# Side-chain substitutions in a nanobody against an archaeal DUF4258 protein

The target was a DUF4258 domain-containing protein from Archaea: MLIDKIKEQILLNNYIITFHAHRRMDERGISTEDLVNLILDGSIIEDYPDSRPCPSALIAGRAGWRYCHAVVALCENHLRIITVYWPEDGEWKDNMTRRMN

The starting binder was a nanobody (VHH): EVQLVESGGGVVQPGRSLRLSCAASGFTISDYAMHWVRQAPGKGLEWIGNILSEGFAWYNPSLKSLVTISRDDSTNTLYLQMNSLRAEDTAIYYCARDKSDGWSIPGRYDSWGKGTLVTVSS

A model of the two together, with the target as the first chain:
């Protein structure tokens, strides 16, 4: 999955924030502006080509001063925002690498 | 009280299909990422896949052609469909509730079932 294709969908306003993602954004204090900024700044740090119904990826990018993660699915004719969260140091090294336990 | 109860295991011939169920109580299954995990005799835990509230599912690449995860929110039940079963699929199969958003692979689960045994007899 190519990050530039994901960013293009964001710039075209061709995305849907799922109900789950809306709930998580509200709980975590992540605005729609934060989401857009993290994706436009972001890079793919994990790729999930076998997810269903559409391939998906984990994006890390900055929302202001903080690194933020979003899982997005690139479907045939739109982008879906699956979840958005602030990465925790206990789970992520440098906000980019999933820690082994 | 959070409970997960797996069922549908048993002895099955190679090449056959089997559907496992996981009945959840004490929480709404669609509010969490839910996982299927298995443990074959003498082996560690192997992650099969997960499903999130909108029905998006992620799968272990080595198993993706053999399994499908689904959920019925009206019965609060998670399912694992397994096809073309092989002797190496013999294992205890568990459903588990994710501690977070489902971006944790083994070790992030906060609730487990007791498992259901699937034996693929040659």
């Amino acid at each position: 999955m190519l990050i530039d294709k994901i960013k293009e969908q964001i710039l075209l306003n061709n995305y849907i924030i799922t109900f789950h993602a809306h709930r998580r954004m509200d709980e975590r204090g992540i605005s729609t502006e934060d989401l857009v900024n993290l994706i436009l700044d972001g890079s793919i740090i994990e790729d999930y080509p076998d997810s269903r119904p559409c391939p998906s990826a984990l994006i890390a990018g900055r929302a202001g001063w903080r690194y933020c993660h979003a899982v997005v699915a690139l479907c045939e004719n739109h982008l879906r925002i699956i979840t958005v969260y602030w990465p925790e140091d206990g789970e992520w090294k440098d906000n980019m690498t999933r820690r082994m336990n | 009280e959070v409970q997960l109860v797996e069922s549908g295991g048993g002895v099955v011939q190679p090449g056959r299909s089997l559907r496992l169920s996981c009945a959840a109580s004490g929480f709404t299954i669609s509010d969490y990422a839910m996982h299927w995990v298995r443990q074959a005799p003498g082996k560690g835990l192997e992650w099969i896949g997960n499903i999130l509230s909108e029905g998006f599912a992620w799968y272990n690449p080595s198993l993706k052609s053999l399994v499908t995860i689904s959920r019925d929110d009206s019965t609060n039940t998670l399912y694992l469909q397994m096809n073309s079963l092989r002797a190496e699929d013999t294992a205890i199969y568990y459903c588990a509730r994710d501690k977070s958003d489902g971006w944790s692979i083994p070790g992030r689960y906060d609730s487990w079932g007791k498992g259901t045994l699937v034996t693929v007899s040659s």

The site comprised a largely basic helix bearing His20, Arg23, Arg24 and Arg28, strands presenting Tyr48, Val71 and Ile82, and a loop from Asp50 to Cys54. The nanobody met it mainly through CDR2 and CDR3. Residues are numbered sequentially along each chain, not by an antibody scheme.

Every structure and outcome here was computed rather than measured. Each mutant was made from, and compared with, the best design so far, called the template.

## 1. W58F

W58F left predicted affinity about the same and was not kept. In CDR2, Trp58 had rested against the target's Tyr48, Ser51 and Ile82 and hydrogen-bonded to Ser56. Phenylalanine touched Ser56 without that bond and exchanged Ile82 for Val71, while binder Asp31 lost its salt bridge to target Arg23. A smaller aromatic ring apparently sufficed.

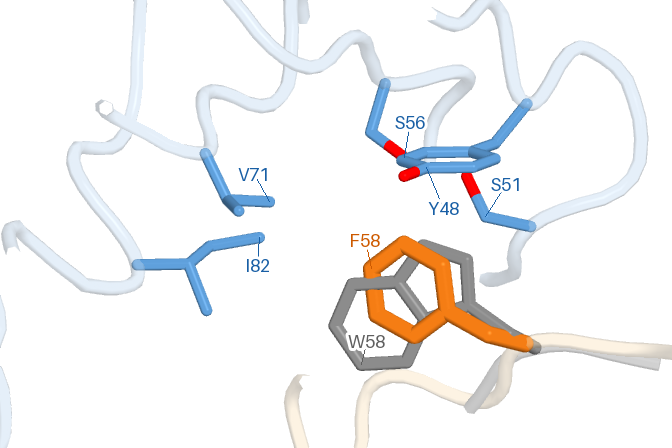
W58F, with the old side chain gray, the new one orange, and target Tyr48, Ser51, Ser56, Val71 and Ile82 blue. Only one of the repeated predictions is pictured each time, with dashes for its possible hydrogen bonds; the description keeps to bonds found in a majority of the models.

## 2. W58M and W103I

Together, W58M and W103I were computed to be neutral, and the template stayed. Met58 retained only target Tyr48 and Ser51. In CDR3, Trp103 had contacted target Tyr48, Leu58, Val71 and Arg98, whereas isoleucine reached just Val71. The nanobody shifted, losing some other contacts, but new ones, including binder Phe56 against target Ser51 and Ser56, may have compensated.

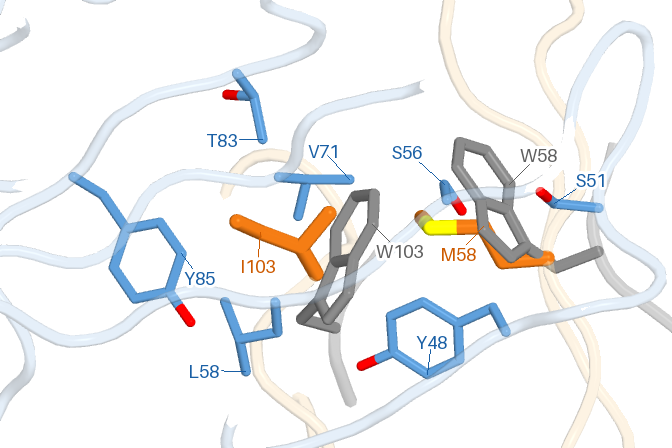
W58M and W103I among target Tyr48, Ser51, Ser56, Leu58 and Val71.

## 3. R108P

Predicted affinity decreased with R108P. Arg108 in CDR3 had formed a salt bridge with target Glu91, and the mutant could not be placed reliably. Proline removes the charge and restricts the backbone, either of which might have mattered.

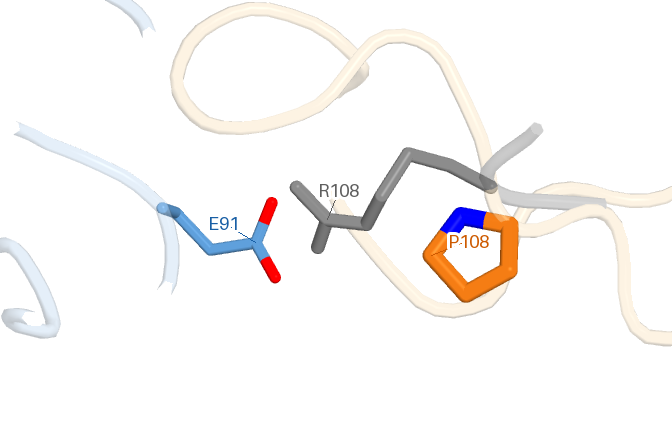
R108P laid onto the template's pose, beside target Glu91.

## 4. F56E

F56E was computed to be strongly unfavorable. Phe56 in CDR2 had nestled between the target's loop residues Arg52, Pro53 and Cys54 and strand residues Ala73, Arg80 and Ile82. No dependable binding mode emerged for glutamate. Despite the nearby arginines, this pocket probably needs a nonpolar surface, and burying a carboxylate is costly.

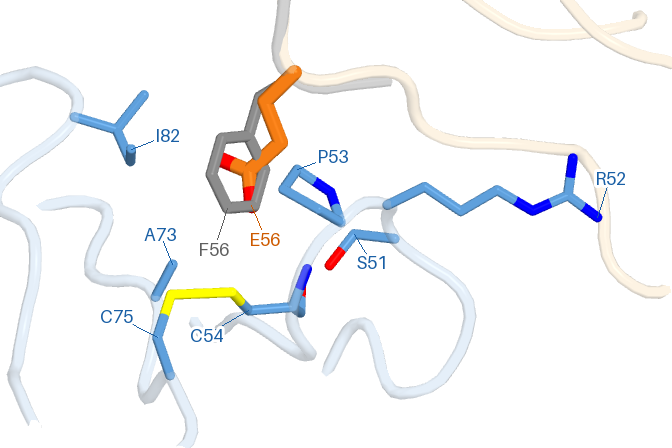
F56E overlaid on the template's pose, with target Arg52, Pro53, Cys54, Ala73 and Ile82.

## 5. A57I and W103V

The pair A57I and W103V was predicted to diminish binding. Ala57 in CDR2 had shared a backbone hydrogen bond with target Arg52, and Trp103 had covered target Tyr48, Leu58 and Val71. The mutant's placement was uncertain, so neither branching at 57 nor lost bulk at 103 could be singled out.

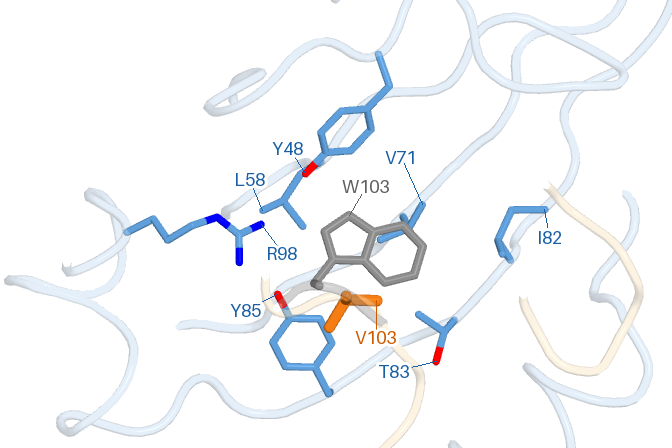
W103V near target Tyr48, Leu58, Val71 and Arg98.

## 6. S53K

With S53K, predicted affinity fell. Ser53 in CDR2 had sat against target His20. The new contacts were unresolved, but a long, positive lysine plausibly suited neither the space available nor the arginine-rich helix.

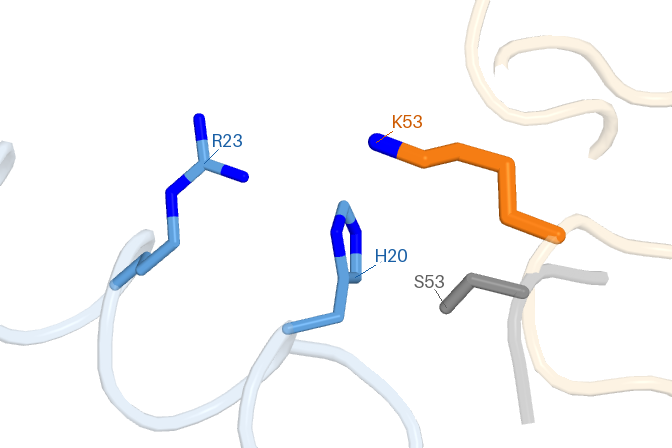
S53K beside target His20 and Arg23.

## 7. E54V and F56S

Combining E54V and F56S sharply decreased predicted affinity. Glu54 in CDR2 had leaned on target Thr18, and Phe56 had filled its pocket. No convincing complex was obtained. Losing the ring could explain this, as in mutant 4, although the valine's effect was not isolated.

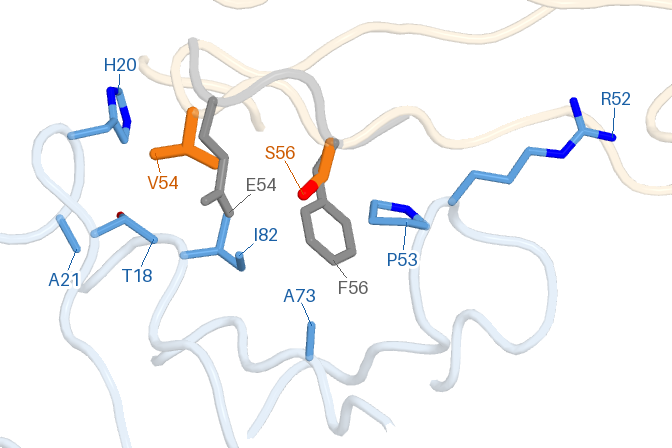
E54V and F56S placed on the template's pose, with target Thr18, His20, Pro53 and Ile82.

## 8. F56H

F56H was predicted to diminish binding greatly, and the mutant's orientation remained unclear. Histidine offered a ring for the pocket around target Pro53, Ala73 and Ile82, but a smaller, more polar one. Flat shape alone seemed insufficient.

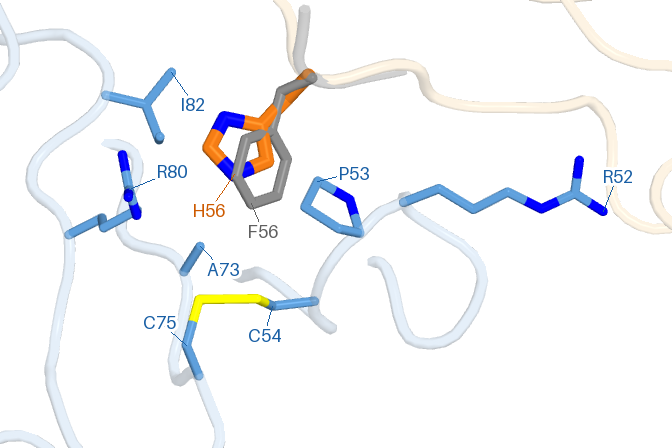
F56H superimposed on the template's pose, amid target Pro53, Cys54, Ala73, Arg80 and Ile82.

## 9. L52T

L52T was computed to be highly unfavorable. Leu52 in CDR2 had only grazed target His20 and Ile82, and the mutant gave no trustworthy arrangement, so contacts did not explain the loss. Leucine may have supported the shape of CDR2.

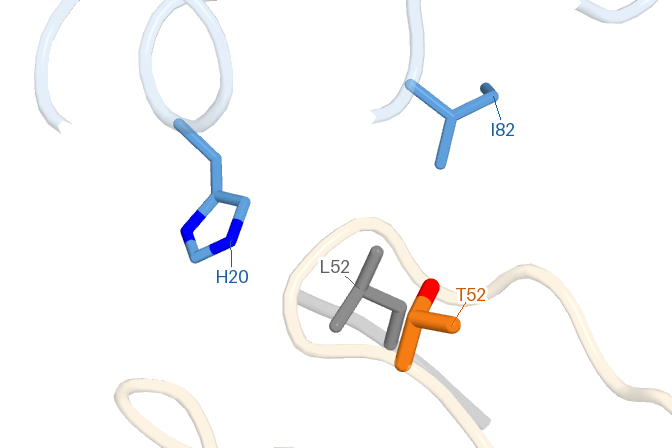
L52T near target His20 and Ile82.

## 10. A57Q and R108N

Predicted affinity was essentially unchanged by A57Q with R108N, and neither was retained. Gln57 preserved the bond to target Arg52, which uses only backbone atoms. Asn108 gave up the salt bridge to target Glu91, while binder Phe56 gained contact with target Ser51. The bridge thus looked dispensable, suggesting that backbone restriction had contributed in mutant 3.

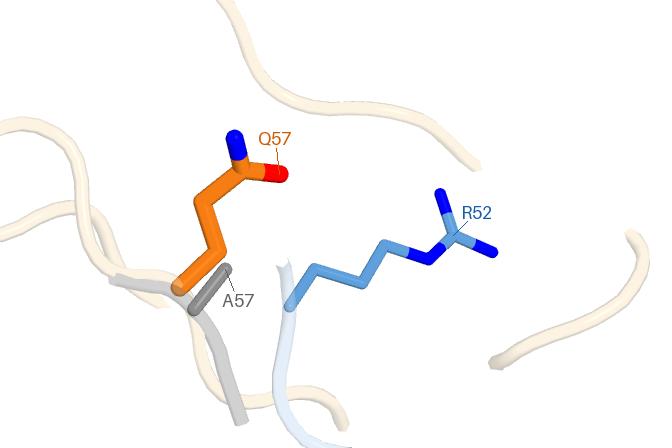
A57Q beside target Arg52.

## 11. W103I

On its own, W103I increased predicted affinity, and this mutant became the template. Isoleucine still lay against target Tyr48 and Val71, but lacked tryptophan's contact with Leu58 and hydrogen bonds to Tyr48 and Arg98. These losses did not explain the gain; perhaps a compact hydrophobe fitted the strands with less strain. By comparison, W58M appeared to have cancelled this benefit in mutant 2.

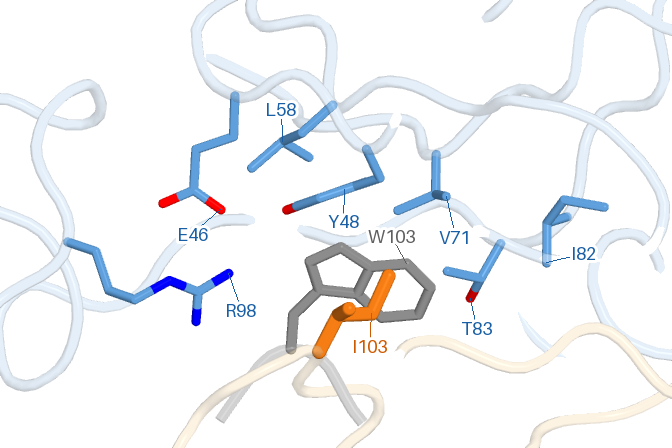
W103I with target Tyr48, Leu58, Val71 and Arg98.

## 12. D31G and L52Y

D31G plus L52Y was computed to be unfavorable. In CDR1, Asp31 had made a salt bridge to target Arg23 and a backbone hydrogen bond to Arg24; glycine offered only a backbone bond to Arg23. Leu52 touched target His20 and Thr83 in this template, and tyrosine added Ile82. Either the lost charge or the extra bulk could have been responsible.

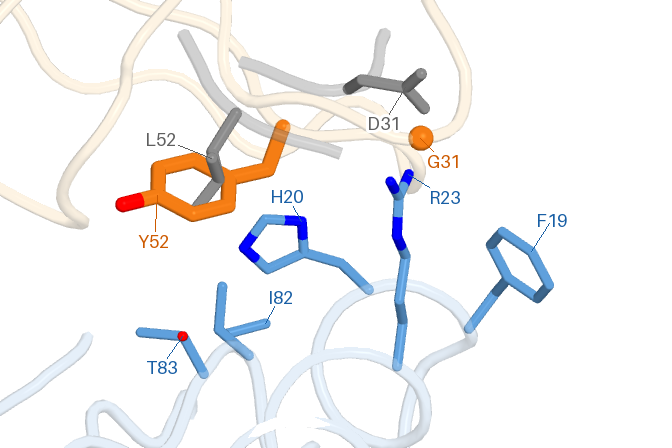
D31G and L52Y near target His20, Arg23, Ile82 and Thr83.

## 13. F56D and W58F

Predicted affinity dropped steeply with F56D and W58F, and no reliable geometry was found. Because W58F alone had been neutral in the starting design, the likelier cause was a short, charged aspartate replacing the ring beside target Pro53 and Ile82.

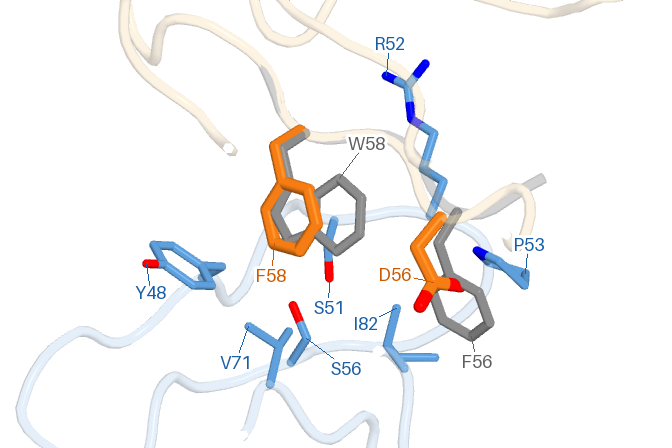
F56D and W58F laid onto the template's pose, with target Tyr48, Arg52, Pro53 and Ile82.

## 14. S104G and P106L

S104G with P106L was predicted to boost binding, and both were carried forward. Before and after, these CDR3 positions only brushed target Arg98 and Asn101, respectively. Elsewhere, binder Lys99 gained contact with target Arg24 and a backbone hydrogen bond to Arg28. Target Val71 switched partners from Ile103 to Trp58, and framework Val67 lost its bond to target Arg52. Adding glycine and removing proline both free the backbone, so CDR3 may have settled more comfortably, though neither substitution was tested alone.

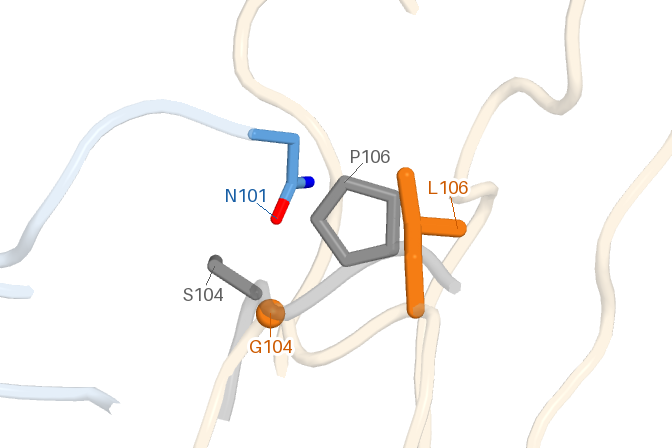
S104G and P106L with target Asn101.

## 15. D101K

D101K caused a large decrease in predicted affinity. Asp101 in CDR3 had formed salt bridges with target Arg24 and Arg28 and hydrogen bonds with His20 and Thr83. Lysine made only glancing contact with the helix, and binder Lys99 lost its recent gains. Repulsion by the two arginines was the probable reason.

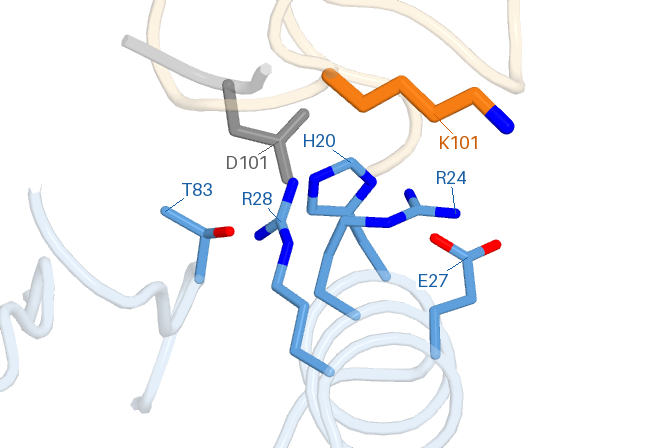
D101K among target His20, Arg24, Glu27, Arg28 and Thr83.

## 16. F56R

F56R was computed to be very unfavorable, leaving no well-defined complex. Arginine has bulk and a planar end, but would presumably bring positive charge into a pocket already bordered by target Arg52 and Arg80.

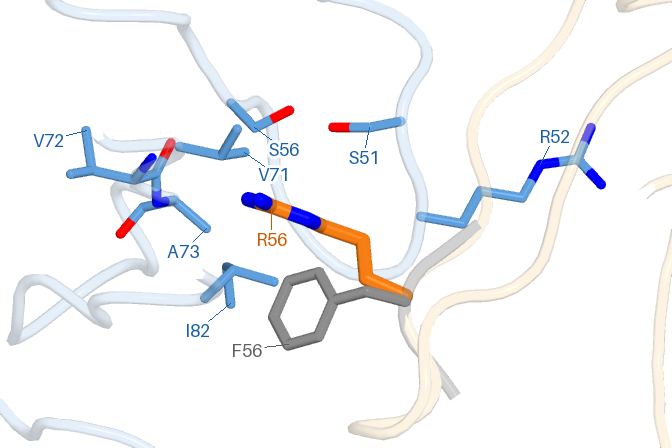
F56R overlaid on the template's pose, with target Arg52, Val71, Ala73 and Ile82.

## 17. F56Q

F56Q was predicted to diminish binding severely, and its contacts could not be assigned. Since glutamine is neutral, charge alone could not account for the losses at this position. Every replacement lacked the large nonpolar ring that had met target Pro53, Ala73 and Ile82.

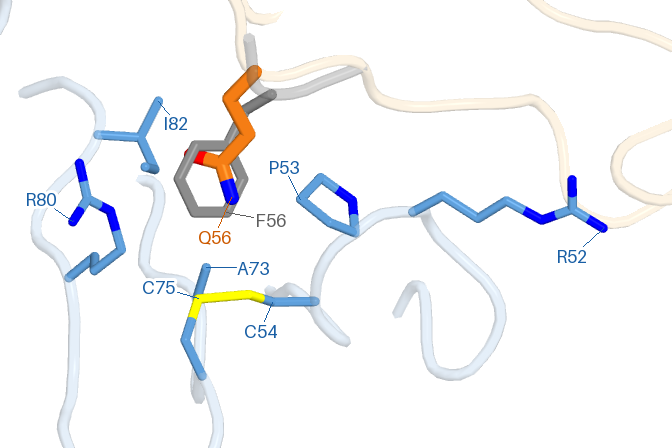
F56Q amid target Arg52, Pro53, Ala73, Arg80 and Ile82.

## 18. I103F and R108Y

With I103F and R108Y, predicted affinity decreased markedly. Phe103 kept isoleucine's contacts with target Tyr48 and Arg98 and added Val71 and Thr83. Tyr108 forfeited salt bridges to target Glu88 and Glu91, and binder Lys99 lost its packing against target Arg24 and bond to Arg28. A ring at 103 may have displaced CDR3, but its effect could not be separated from the tyrosine's.

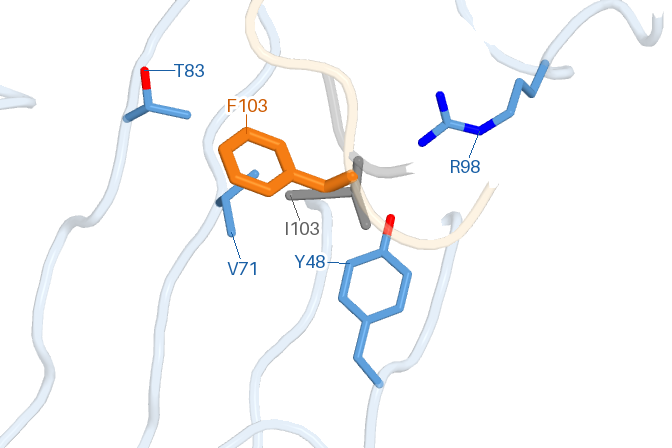
I103F with target Tyr48, Val71, Thr83 and Arg98.

## 19. S53G

S53G was computed to be favorable and entered the template. Glycine had less contact with target His20 than serine did, but neighboring binder Glu54 left target Thr18 and hydrogen-bonded to the His20 backbone. Extra room or flexibility may have allowed this, consistent with the penalty for lysine here.

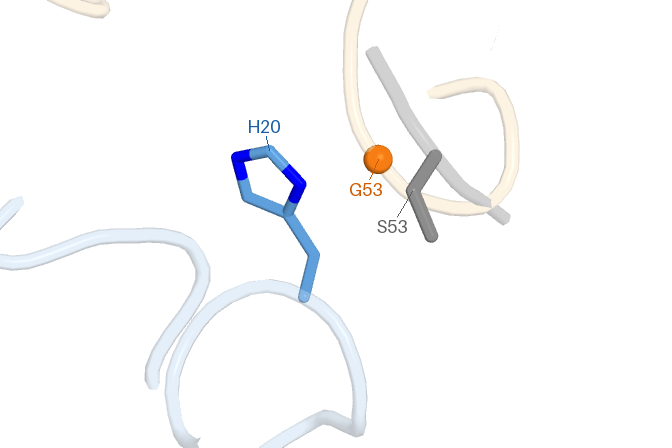
S53G beside target His20.

## What the target wants from a binder

The best design was mutant 19, carrying S53G, W103I, S104G and P106L, with a confidently modelled interface and much higher predicted affinity than the start: EVQLVESGGGVVQPGRSLRLSCAASGFTISDYAMHWVRQAPGKGLEWIGNILGEGFAWYNPSLKSLVTISRDDSTNTLYLQMNSLRAEDTAIYYCARDKSDGIGILGRYDSWGKGTLVTVSS

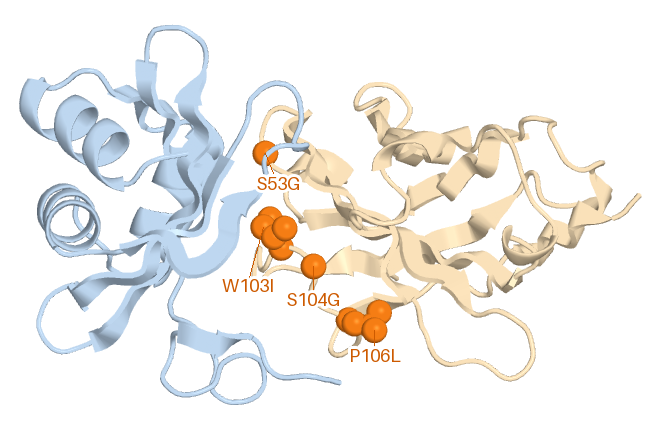
The whole final complex, with the target pale blue, the binder pale orange and side chains differing from the start as orange spheres.

The predictions favored two anchors on the binder: nonpolar Phe56 between the target's loop and strands, and acidic Asp101 facing target Arg24 and Arg28. In support, an aromatic residue at 58 covered target Tyr48, the backbone at 57 bonded to target Arg52, and binder Asp31, Lys64, Lys99 and Arg108 paired with target Arg23, Asp50, Glu27 and Glu91, respectively.

Around these anchors, the predictions preferred leucine at 52, glycine at 53, isoleucine over tryptophan at 103, and Gly104 together with Leu106. They disfavored polar or charged residues at 56, lysine at 53 or 101, threonine at 52 and proline at 108.